User: How can an antibody grip a helical surface that mixes charged side chains, which are costly to take out of water, with exposed hydrophobic ones? The target is the ribosome-associated translation inhibitor RaiA from Ignavibacteriota.

Target sequence: MNIRITSRKFKAKESLKDFLRSEIKSLERFNDQIMDCNVVLSFTHLKDSIKTAEFIIKLPKHTITVSVSSDEFEKSVTLAIDKIVKQLVKVKTKKHNRKKVEPKGDVDED

Starting Fv: VH: EVQLVQSGAEVKKPGSSVKVSCKASGYTFTKYFLHWVRQAPGQGLEWIGEIVPAYGIANYNQKFKDRATLTVDKSTSTAYMELSSLRSEDTAVYYCARSEYIGRLGDIFDIWGQGTLVTVSS VL: DIQMTQSPSSVSASVGDRVTITCKASQGISSFLAWYQQKPGKSPKLLIYAANKLASGVPSRFSDSGSGTDFTLTISSLQPEDFATYFCQQSFNFLATFGGGTKVEIK

Computed backbone of the complex, before any changes:
Amino acid sequence: MNIRITSRKFKAKESLKDFLRSEIKSLERFNDQIMDCNVVLSFTHLKDSIKTAEFIIKLPKHTITVSVSSDEFEKSVTLAIDKIVKQLVKVKTKKHNRKKVEPKGDVDED
Amino acid sequence: EVQLVQSGAEVKKPGSSVKVSCKASGYTFTKYFLHWVRQAPGQGLEWIGEIVPAYGIANYNQKFKDRATLTVDKSTSTAYMELSSLRSEDTAVYYCARSEYIGRLGDIFDIWGQGTLVTVSS
Amino acid sequence: DIQMTQSPSSVSASVGDRVTITCKASQGISSFLAWYQQKPGKSPKLLIYAANKLASGVPSRFSDSGSGTDFTLTISSLQPEDFATYFCQQSFNFLATFGGGTKVEIK
Repeated sequence: MNIRITSRKFKAKESLKDFLRSEIKSLERFNDQIMDCNVVLSFTHLKDSIKTAEFIIKLPKHTITVSVSSDEFEKSVTLAIDKIVKQLVKVKTKKHNRKKVEPKGDVDED
Repeated sequence: EVQLVQSGAEVKKPGSSVKVSCKASGYTFTKYFLHWVRQAPGQGLEWIGEIVPAYGIANYNQKFKDRATLTVDKSTSTAYMELSSLRSEDTAVYYCARSEYIGRLGDIFDIWGQGTLVTVSS
Repeated sequence: DIQMTQSPSSVSASVGDRVTITCKASQGISSFLAWYQQKPGKSPKLLIYAANKLASGVPSRFSDSGSGTDFTLTISSLQPEDFATYFCQQSFNFLATFGGGTKVEIK
């Protein structure tokens, strides 16, 4: 998976970039077909800080785009990752590749 | 109280299978990842794999991919690890462990089961 | 895979001694490292994570340092309850890997 992190009009701290790299790599546990992950961090005015994380995730036949804003970059990233995970799982469950390790034995009972 | 309680010790013959259970209590089962780790007598810790209880997605250490099967029953908050084609070198204590997803920390194992001794003897 | 190399494999020490255990990752893992304590017949117990975050109930004589590839666990003044085996673990990705362990024994 190729990872690209871009910050608009500011220099992101290395700790934030390391946080992003770890979060992005953990997405592979939900779907191993991710090709590219592009993240754009932006800081839109004004008063208080609207900190936006935009993700563009490329899969073989799908593109997932999620953008979340909050008062902190790490919070925006966490919320965006939660949304991305839900979409990654939906793409994965439509493929037969999951039937090999599918948890149906414990899901279809009571 | 957060805990993981595992099934009792097992004695198995080579070539058979074992299925170890791990019942979670005191937390939301589907909010965390569940891992299986084993420890042969006098040896270190070896990661077998994980399951994502919310989605039933399992990921395996390549060493075990052809013999291990991880499953969950969300209705009972219970995870299972099945290991087939047992050999004497599979004699170990098998642990389940929860990973805490906190911010940017990755997978740290904050709660462990008590362990299940599996003895494979001919 | 990220390989974790831990040294020494054992150390013989007395109560009150300073004990240092090292752990080296085969690639950069930033500060994504955890340490576990395991007493005989018991499951591992989380000790320290994310560079100096002590798990609940862990005494302040335990500390870690390092980032990137080289990490150190230090017990500043060894107590009788600290005789155990210690493991490092990389938390950079979900494919967890552990160091080989360090057994801290009574001299």

Reply: It has to pair charges while covering nonpolar surface. All structures here, and all gains, losses and neutral effects, are computational estimates rather than measurements. Numbering runs sequentially along each chain.

Initially, target Arg29 forms salt bridges with heavy-chain Glu50 and Asp107, while heavy-chain Phe33, Val52, Tyr55 and Ile57 surround target Phe30. Each round is compared with the parent sequence, the best design so far.

User: Does heavy-chain Tyr55→Phe bind less well than the parent sequence?

Reply: Yes, predicted binding is far weaker. Tyr55 rests against target Phe30 and Val89, but the variant has no reliable pose. Only the hydroxyl is removed, and those packing contacts don't explain its importance.

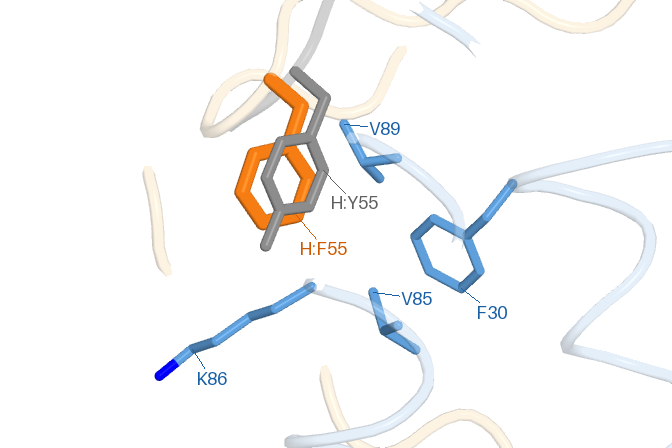
Heavy-chain Tyr55→Phe overlaid on the parent pose, with the old side chain gray, the new one orange and target residues, including Phe30 and Val89, blue. Each close-up shows one of several predicted models, with close polar atoms joined by dashes; the text goes by what most predictions agree on, which may be fewer bonds.

User: Is light-chain Phe94→Glu an upgrade or a downgrade?

Reply: A large predicted downgrade. The ring lies against target Glu28 and Arg29, and with glutamate no convincing complex emerges. Lost packing and repulsion from Glu28 may outweigh any attraction to Arg29.

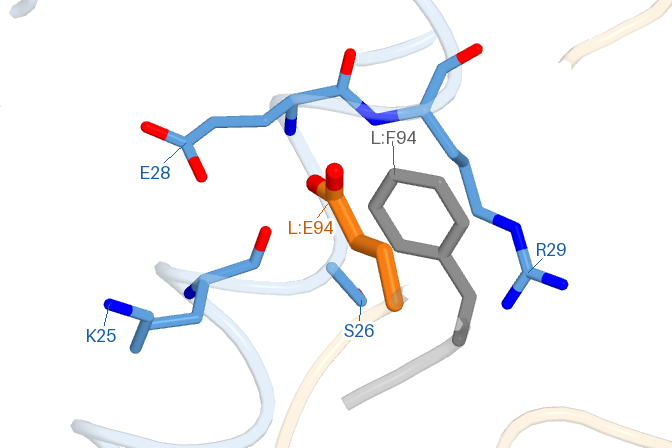
Light-chain Phe94→Glu overlaid on the parent pose beside target Glu28 and Arg29.

User: Does heavy-chain Phe33→Asp bind more tightly?

Reply: No, modelled binding is much weaker. Phe33 touches both target Arg29 and Phe30, whereas the variant cannot be placed confidently. A short, charged aspartate probably cannot replace that broad nonpolar surface.

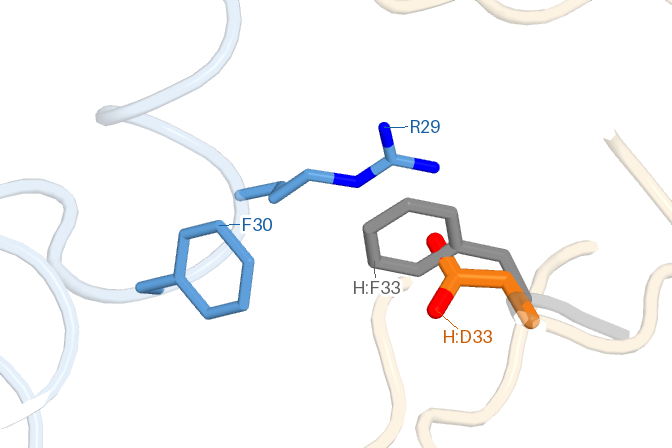
Heavy-chain Phe33→Asp overlaid on the parent pose beside target Arg29 and Phe30.

User: Assess whether light-chain Phe94→Leu damages binding.

Reply: It doesn't; predicted binding is about the same. Leucine keeps the contact with target Arg29 but loses Glu28. The pose shifts, giving heavy-chain Arg104 a salt bridge to target Glu74 and removing light-chain Ser30's packing against target Asp18. A smaller hydrophobic residue seems adequate, but the parent sequence keeps phenylalanine.

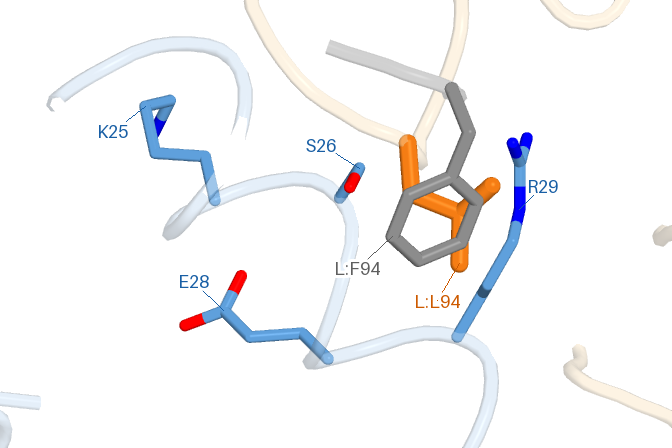
Light-chain Phe94→Leu beside target Glu28 and Arg29.

User: Would light-chain Phe32→Val leave binding unaffected?

Reply: No, binding is expected to drop sharply. Phe32 covers target Asp18 and Ser22, and the variant has no dependable pose. Valine is also hydrophobic, but may be too short to reach the helix.

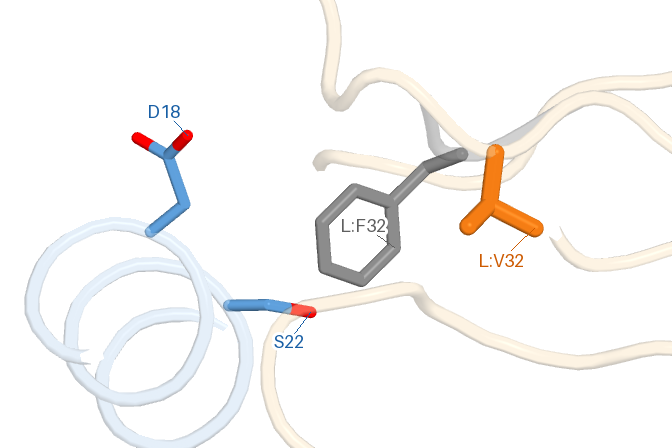
Light-chain Phe32→Val overlaid on the parent pose beside target Asp18 and Ser22.

User: Predict how heavy-chain Glu50→Asp + light-chain Phe94→Asp shifts affinity.

Reply: Predicted affinity falls steeply. Glu50's salt bridge to target Arg29 and Phe94's packing give way to an uncertain pose. The shorter heavy-chain acid may reach poorly, and the light-chain acid recalls the earlier glutamate, but their effects cannot be separated.

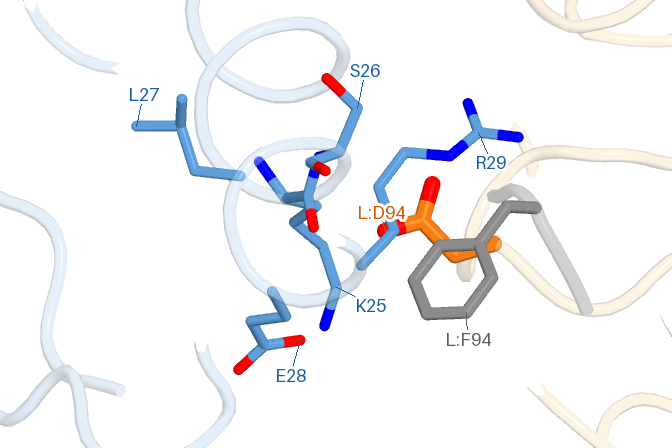
Light-chain Phe94→Asp overlaid on the parent pose beside target Lys25, Glu28 and Arg29.

User: Does heavy-chain Ile57→Trp bind less well than the parent sequence?

Reply: Yes, far less well in the prediction. Ile57 sits against target Phe30, while the variant finds no clear placement. The bulky indole may not fit among the side chains gathered there.

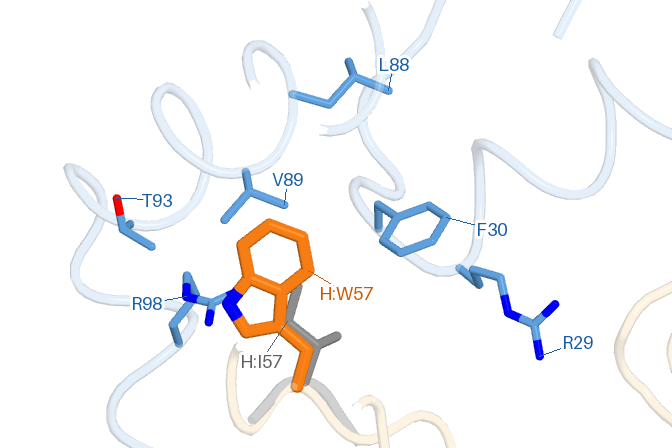
Heavy-chain Ile57→Trp overlaid on the parent pose beside target Phe30 and Val89.

User: Is light-chain Phe32→Tyr an upgrade or a downgrade?

Reply: A predicted upgrade, and it enters the parent sequence. The ring stays on target Ser22 but leaves Asp18. In the shifted pose, heavy-chain Tyr101 hydrogen-bonds to target Ser22 and the Glu23 backbone, and packs against Ser26. The benefit may therefore be indirect, since the added hydroxyl shows no hydrogen bond of its own to the target.

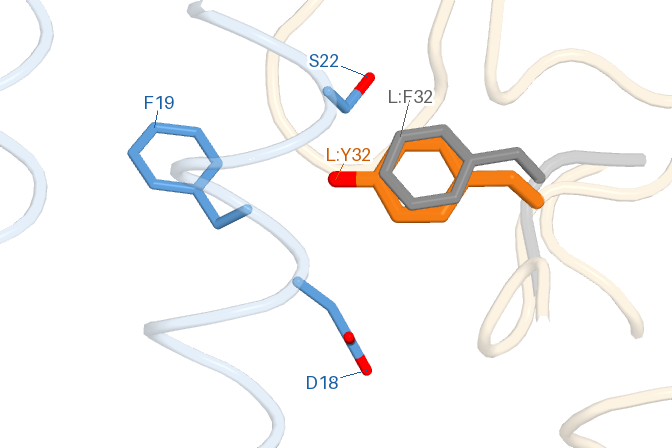
Light-chain Phe32→Tyr beside target Asp18, Phe19 and Ser22.

User: Does light-chain Tyr32→Val + light-chain Phe94→Leu bind more tightly?

Reply: No, computed binding is far weaker. The parent's rings touch target Ser22, Glu28 and Arg29, but the variant's placement is uncertain. Valine is the likelier cause, since it was harmful alone earlier, while leucine was tolerated.

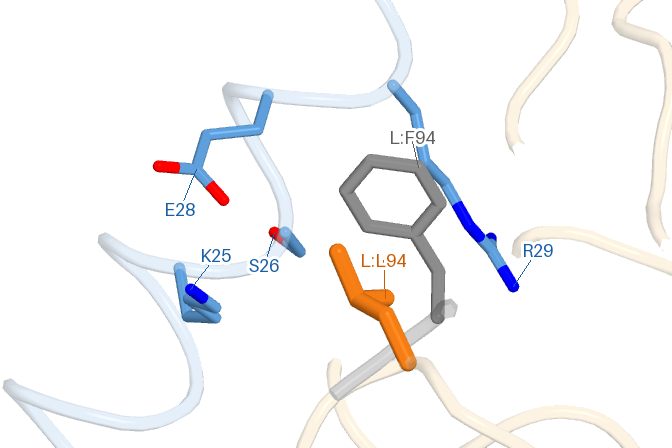
Light-chain Phe94→Leu beside target Lys25, Glu28 and Arg29.

User: Assess whether heavy-chain Ser99→Asp + heavy-chain Tyr101→Phe damages binding.

Reply: It does; predicted binding suffers badly, leaving no trustworthy pose. Ser99 only grazes target Arg29, while Tyr101 hydrogen-bonds to target Ser22 and the Glu23 backbone. Either removing the tyrosine hydroxyl or adding another acid near an already paired arginine could be responsible.

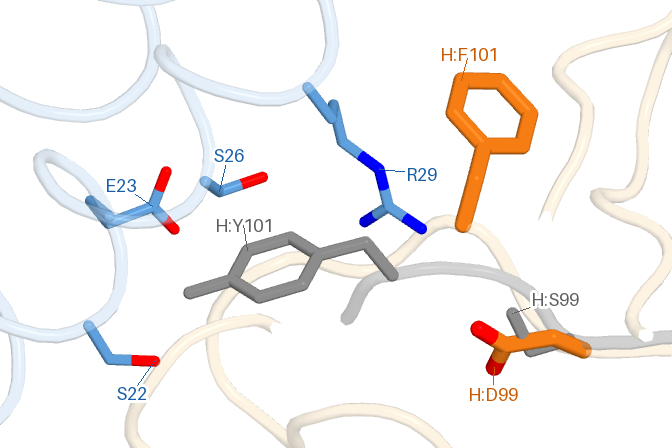
Heavy-chain Ser99→Asp + Tyr101→Phe overlaid on the parent pose beside target Ser22, Glu23 and Arg29.

User: Would heavy-chain Ile57→Leu + light-chain Tyr32→Phe leave binding unaffected?

Reply: No, binding is expected to drop. Leucine retains target Phe30 and adds Lys92, and phenylalanine still touches target Ser22. However, light-chain Ser30 loses its packing against target Asp18, and light-chain Phe92 loses its contact with target Arg21 and its backbone hydrogen bond to Ser22. Undoing the earlier tyrosine gain plausibly contributes; leucine's share is unknown.

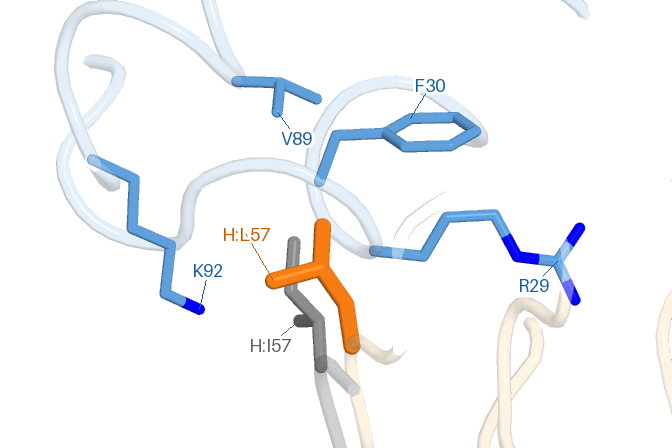
Heavy-chain Ile57→Leu beside target Phe30 and Lys92.

User: Predict how heavy-chain Asp107→Glu + light-chain Phe94→Trp shifts affinity.

Reply: Downward, according to the prediction. Glutamate preserves the salt bridge to target Arg29, tryptophan still covers target Glu28 and Arg29, and heavy-chain Tyr55 gains contact with target Val85. These contacts don't explain the decline.

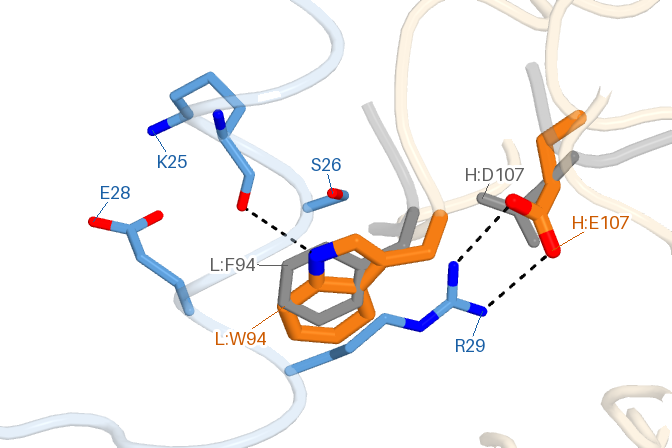
Heavy-chain Asp107→Glu + light-chain Phe94→Trp beside target Glu28 and Arg29.

User: Does heavy-chain Ile57→Gln bind less well than the parent sequence?

Reply: Yes, modelled binding is much poorer. Isoleucine's contact with target Phe30 gives way to an unresolved pose. Together with the tryptophan result, this suggests that the position needs both nonpolar character and moderate size.

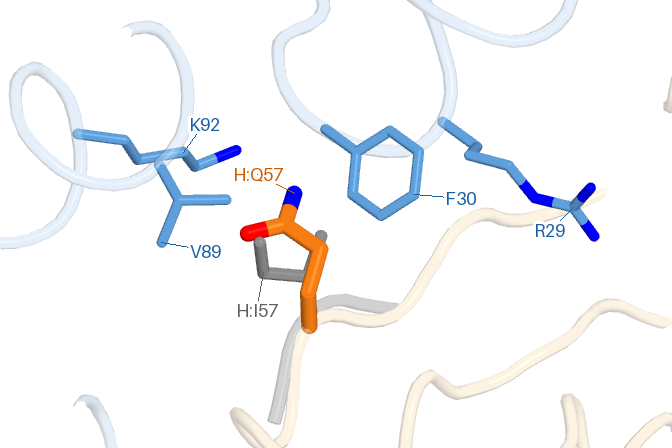
Heavy-chain Ile57→Gln overlaid on the parent pose beside target Phe30 and Val89.

User: Is light-chain Phe92→Asp an upgrade or a downgrade?

Reply: A severe predicted downgrade, with no reliable docking. Phe92 lies against target Arg21 and Ser22, and its backbone hydrogen-bonds to Ser22. Aspartate has the same backbone, so the lost ring or added charge is probably responsible.

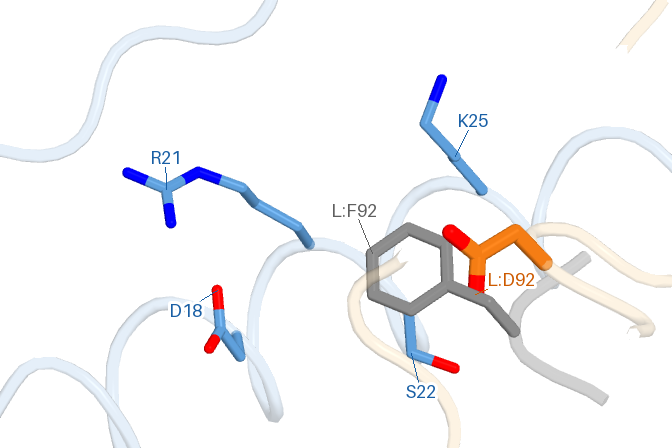
Light-chain Phe92→Asp overlaid on the parent pose beside target Arg21 and Ser22.

User: Does heavy-chain Ile102→Leu + heavy-chain Gly106→Arg bind more tightly?

Reply: Yes, it is predicted to, and both substitutions join the parent sequence. Neither original residue touches the target steadily. Leu102 now packs against target Thr78, Ile81 and Asp82. Arg106 forms a salt bridge with target Glu23, hydrogen-bonds to Ser22's side chain and backbone, and touches Ser26.

The pose shifts, and heavy-chain Tyr101 loses its hydrogen bonds to target Ser22 and Glu23. The new contacts apparently outweigh both that loss and Arg106's closeness to the positive target Arg29, though neither substitution can be credited alone.

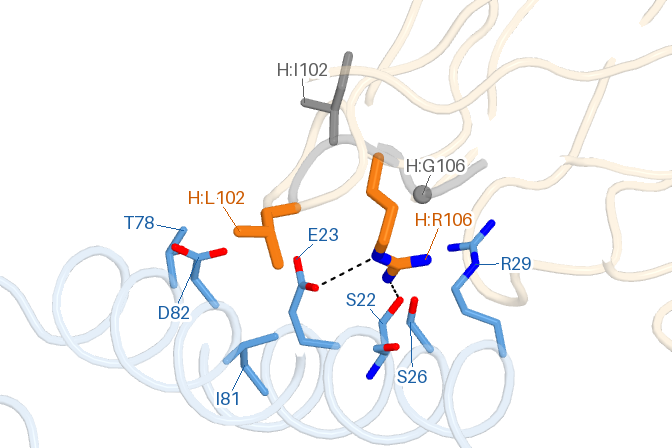
Heavy-chain Ile102→Leu + Gly106→Arg beside target Ser22, Glu23, Thr78, Ile81 and Asp82.

User: Assess whether heavy-chain Leu102→Tyr damages binding.

Reply: It doesn't; computed binding is essentially stable. Tyrosine keeps leucine's contacts, reaches target Val85 and hydrogen-bonds to target Asp82. The cost of taking polar groups out of water may offset these additions. The parent sequence keeps leucine.

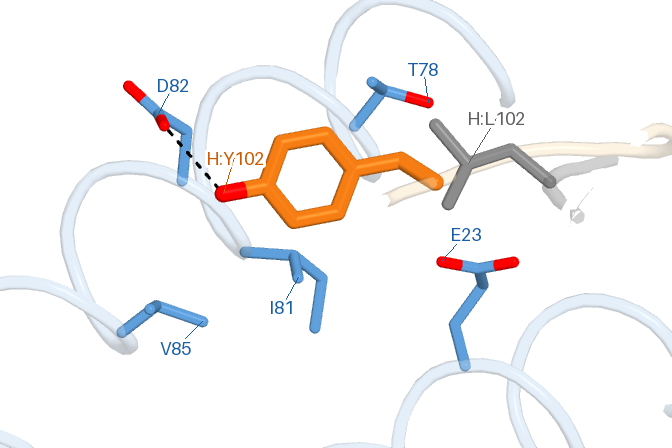
Heavy-chain Leu102→Tyr beside target Thr78, Ile81, Asp82 and Val85.

User: Which design is best overall?

Reply: The one carrying light-chain Phe32→Tyr + heavy-chain Ile102→Leu + heavy-chain Gly106→Arg. Its predicted binding is far better than the starting design's, with moderate confidence in the modelled interface.

Final Fv: VH: EVQLVQSGAEVKKPGSSVKVSCKASGYTFTKYFLHWVRQAPGQGLEWIGEIVPAYGIANYNQKFKDRATLTVDKSTSTAYMELSSLRSEDTAVYYCARSEYLGRLRDIFDIWGQGTLVTVSS VL: DIQMTQSPSSVSASVGDRVTITCKASQGISSYLAWYQQKPGKSPKLLIYAANKLASGVPSRFSDSGSGTDFTLTISSLQPEDFATYFCQQSFNFLATFGGGTKVEIK

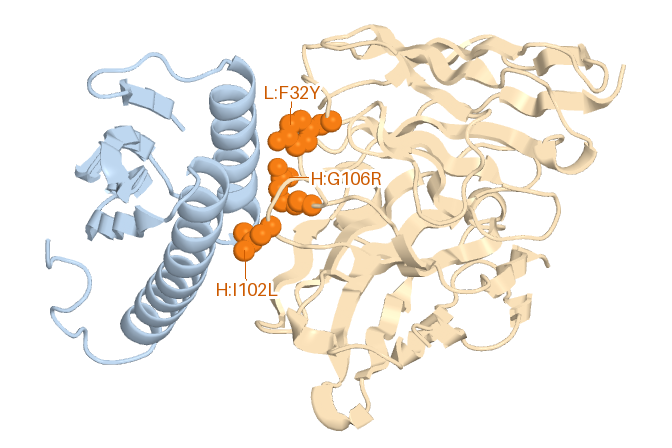
The final complex, with the target pale blue, the binder pale orange and the substituted side chains as orange spheres.

User: What does this target want from a binder?

Reply: The predictions favor enclosing target Arg29 with the acids of heavy-chain Glu50 and Asp107 and the packing of heavy-chain Phe33 and light-chain Phe94 or Leu94, while heavy-chain Asn59 holds its backbone. Around target Phe30 and Val89, they favor keeping heavy-chain Val52, Tyr55 and Ile57.

Near target Ser22, they favor aromatic light-chain Tyr32 and Phe92. They also favor heavy-chain Arg106 facing target Glu23, together with heavy-chain Leu102 or Tyr102 against target Ile81.

They argue against replacing packing rings with acids, even beside a target arginine, shrinking light-chain position 32 to valine, removing heavy-chain Tyr55's hydroxyl, or making heavy-chain position 57 bulky or polar. Extra contacts alone do not guarantee better predicted binding.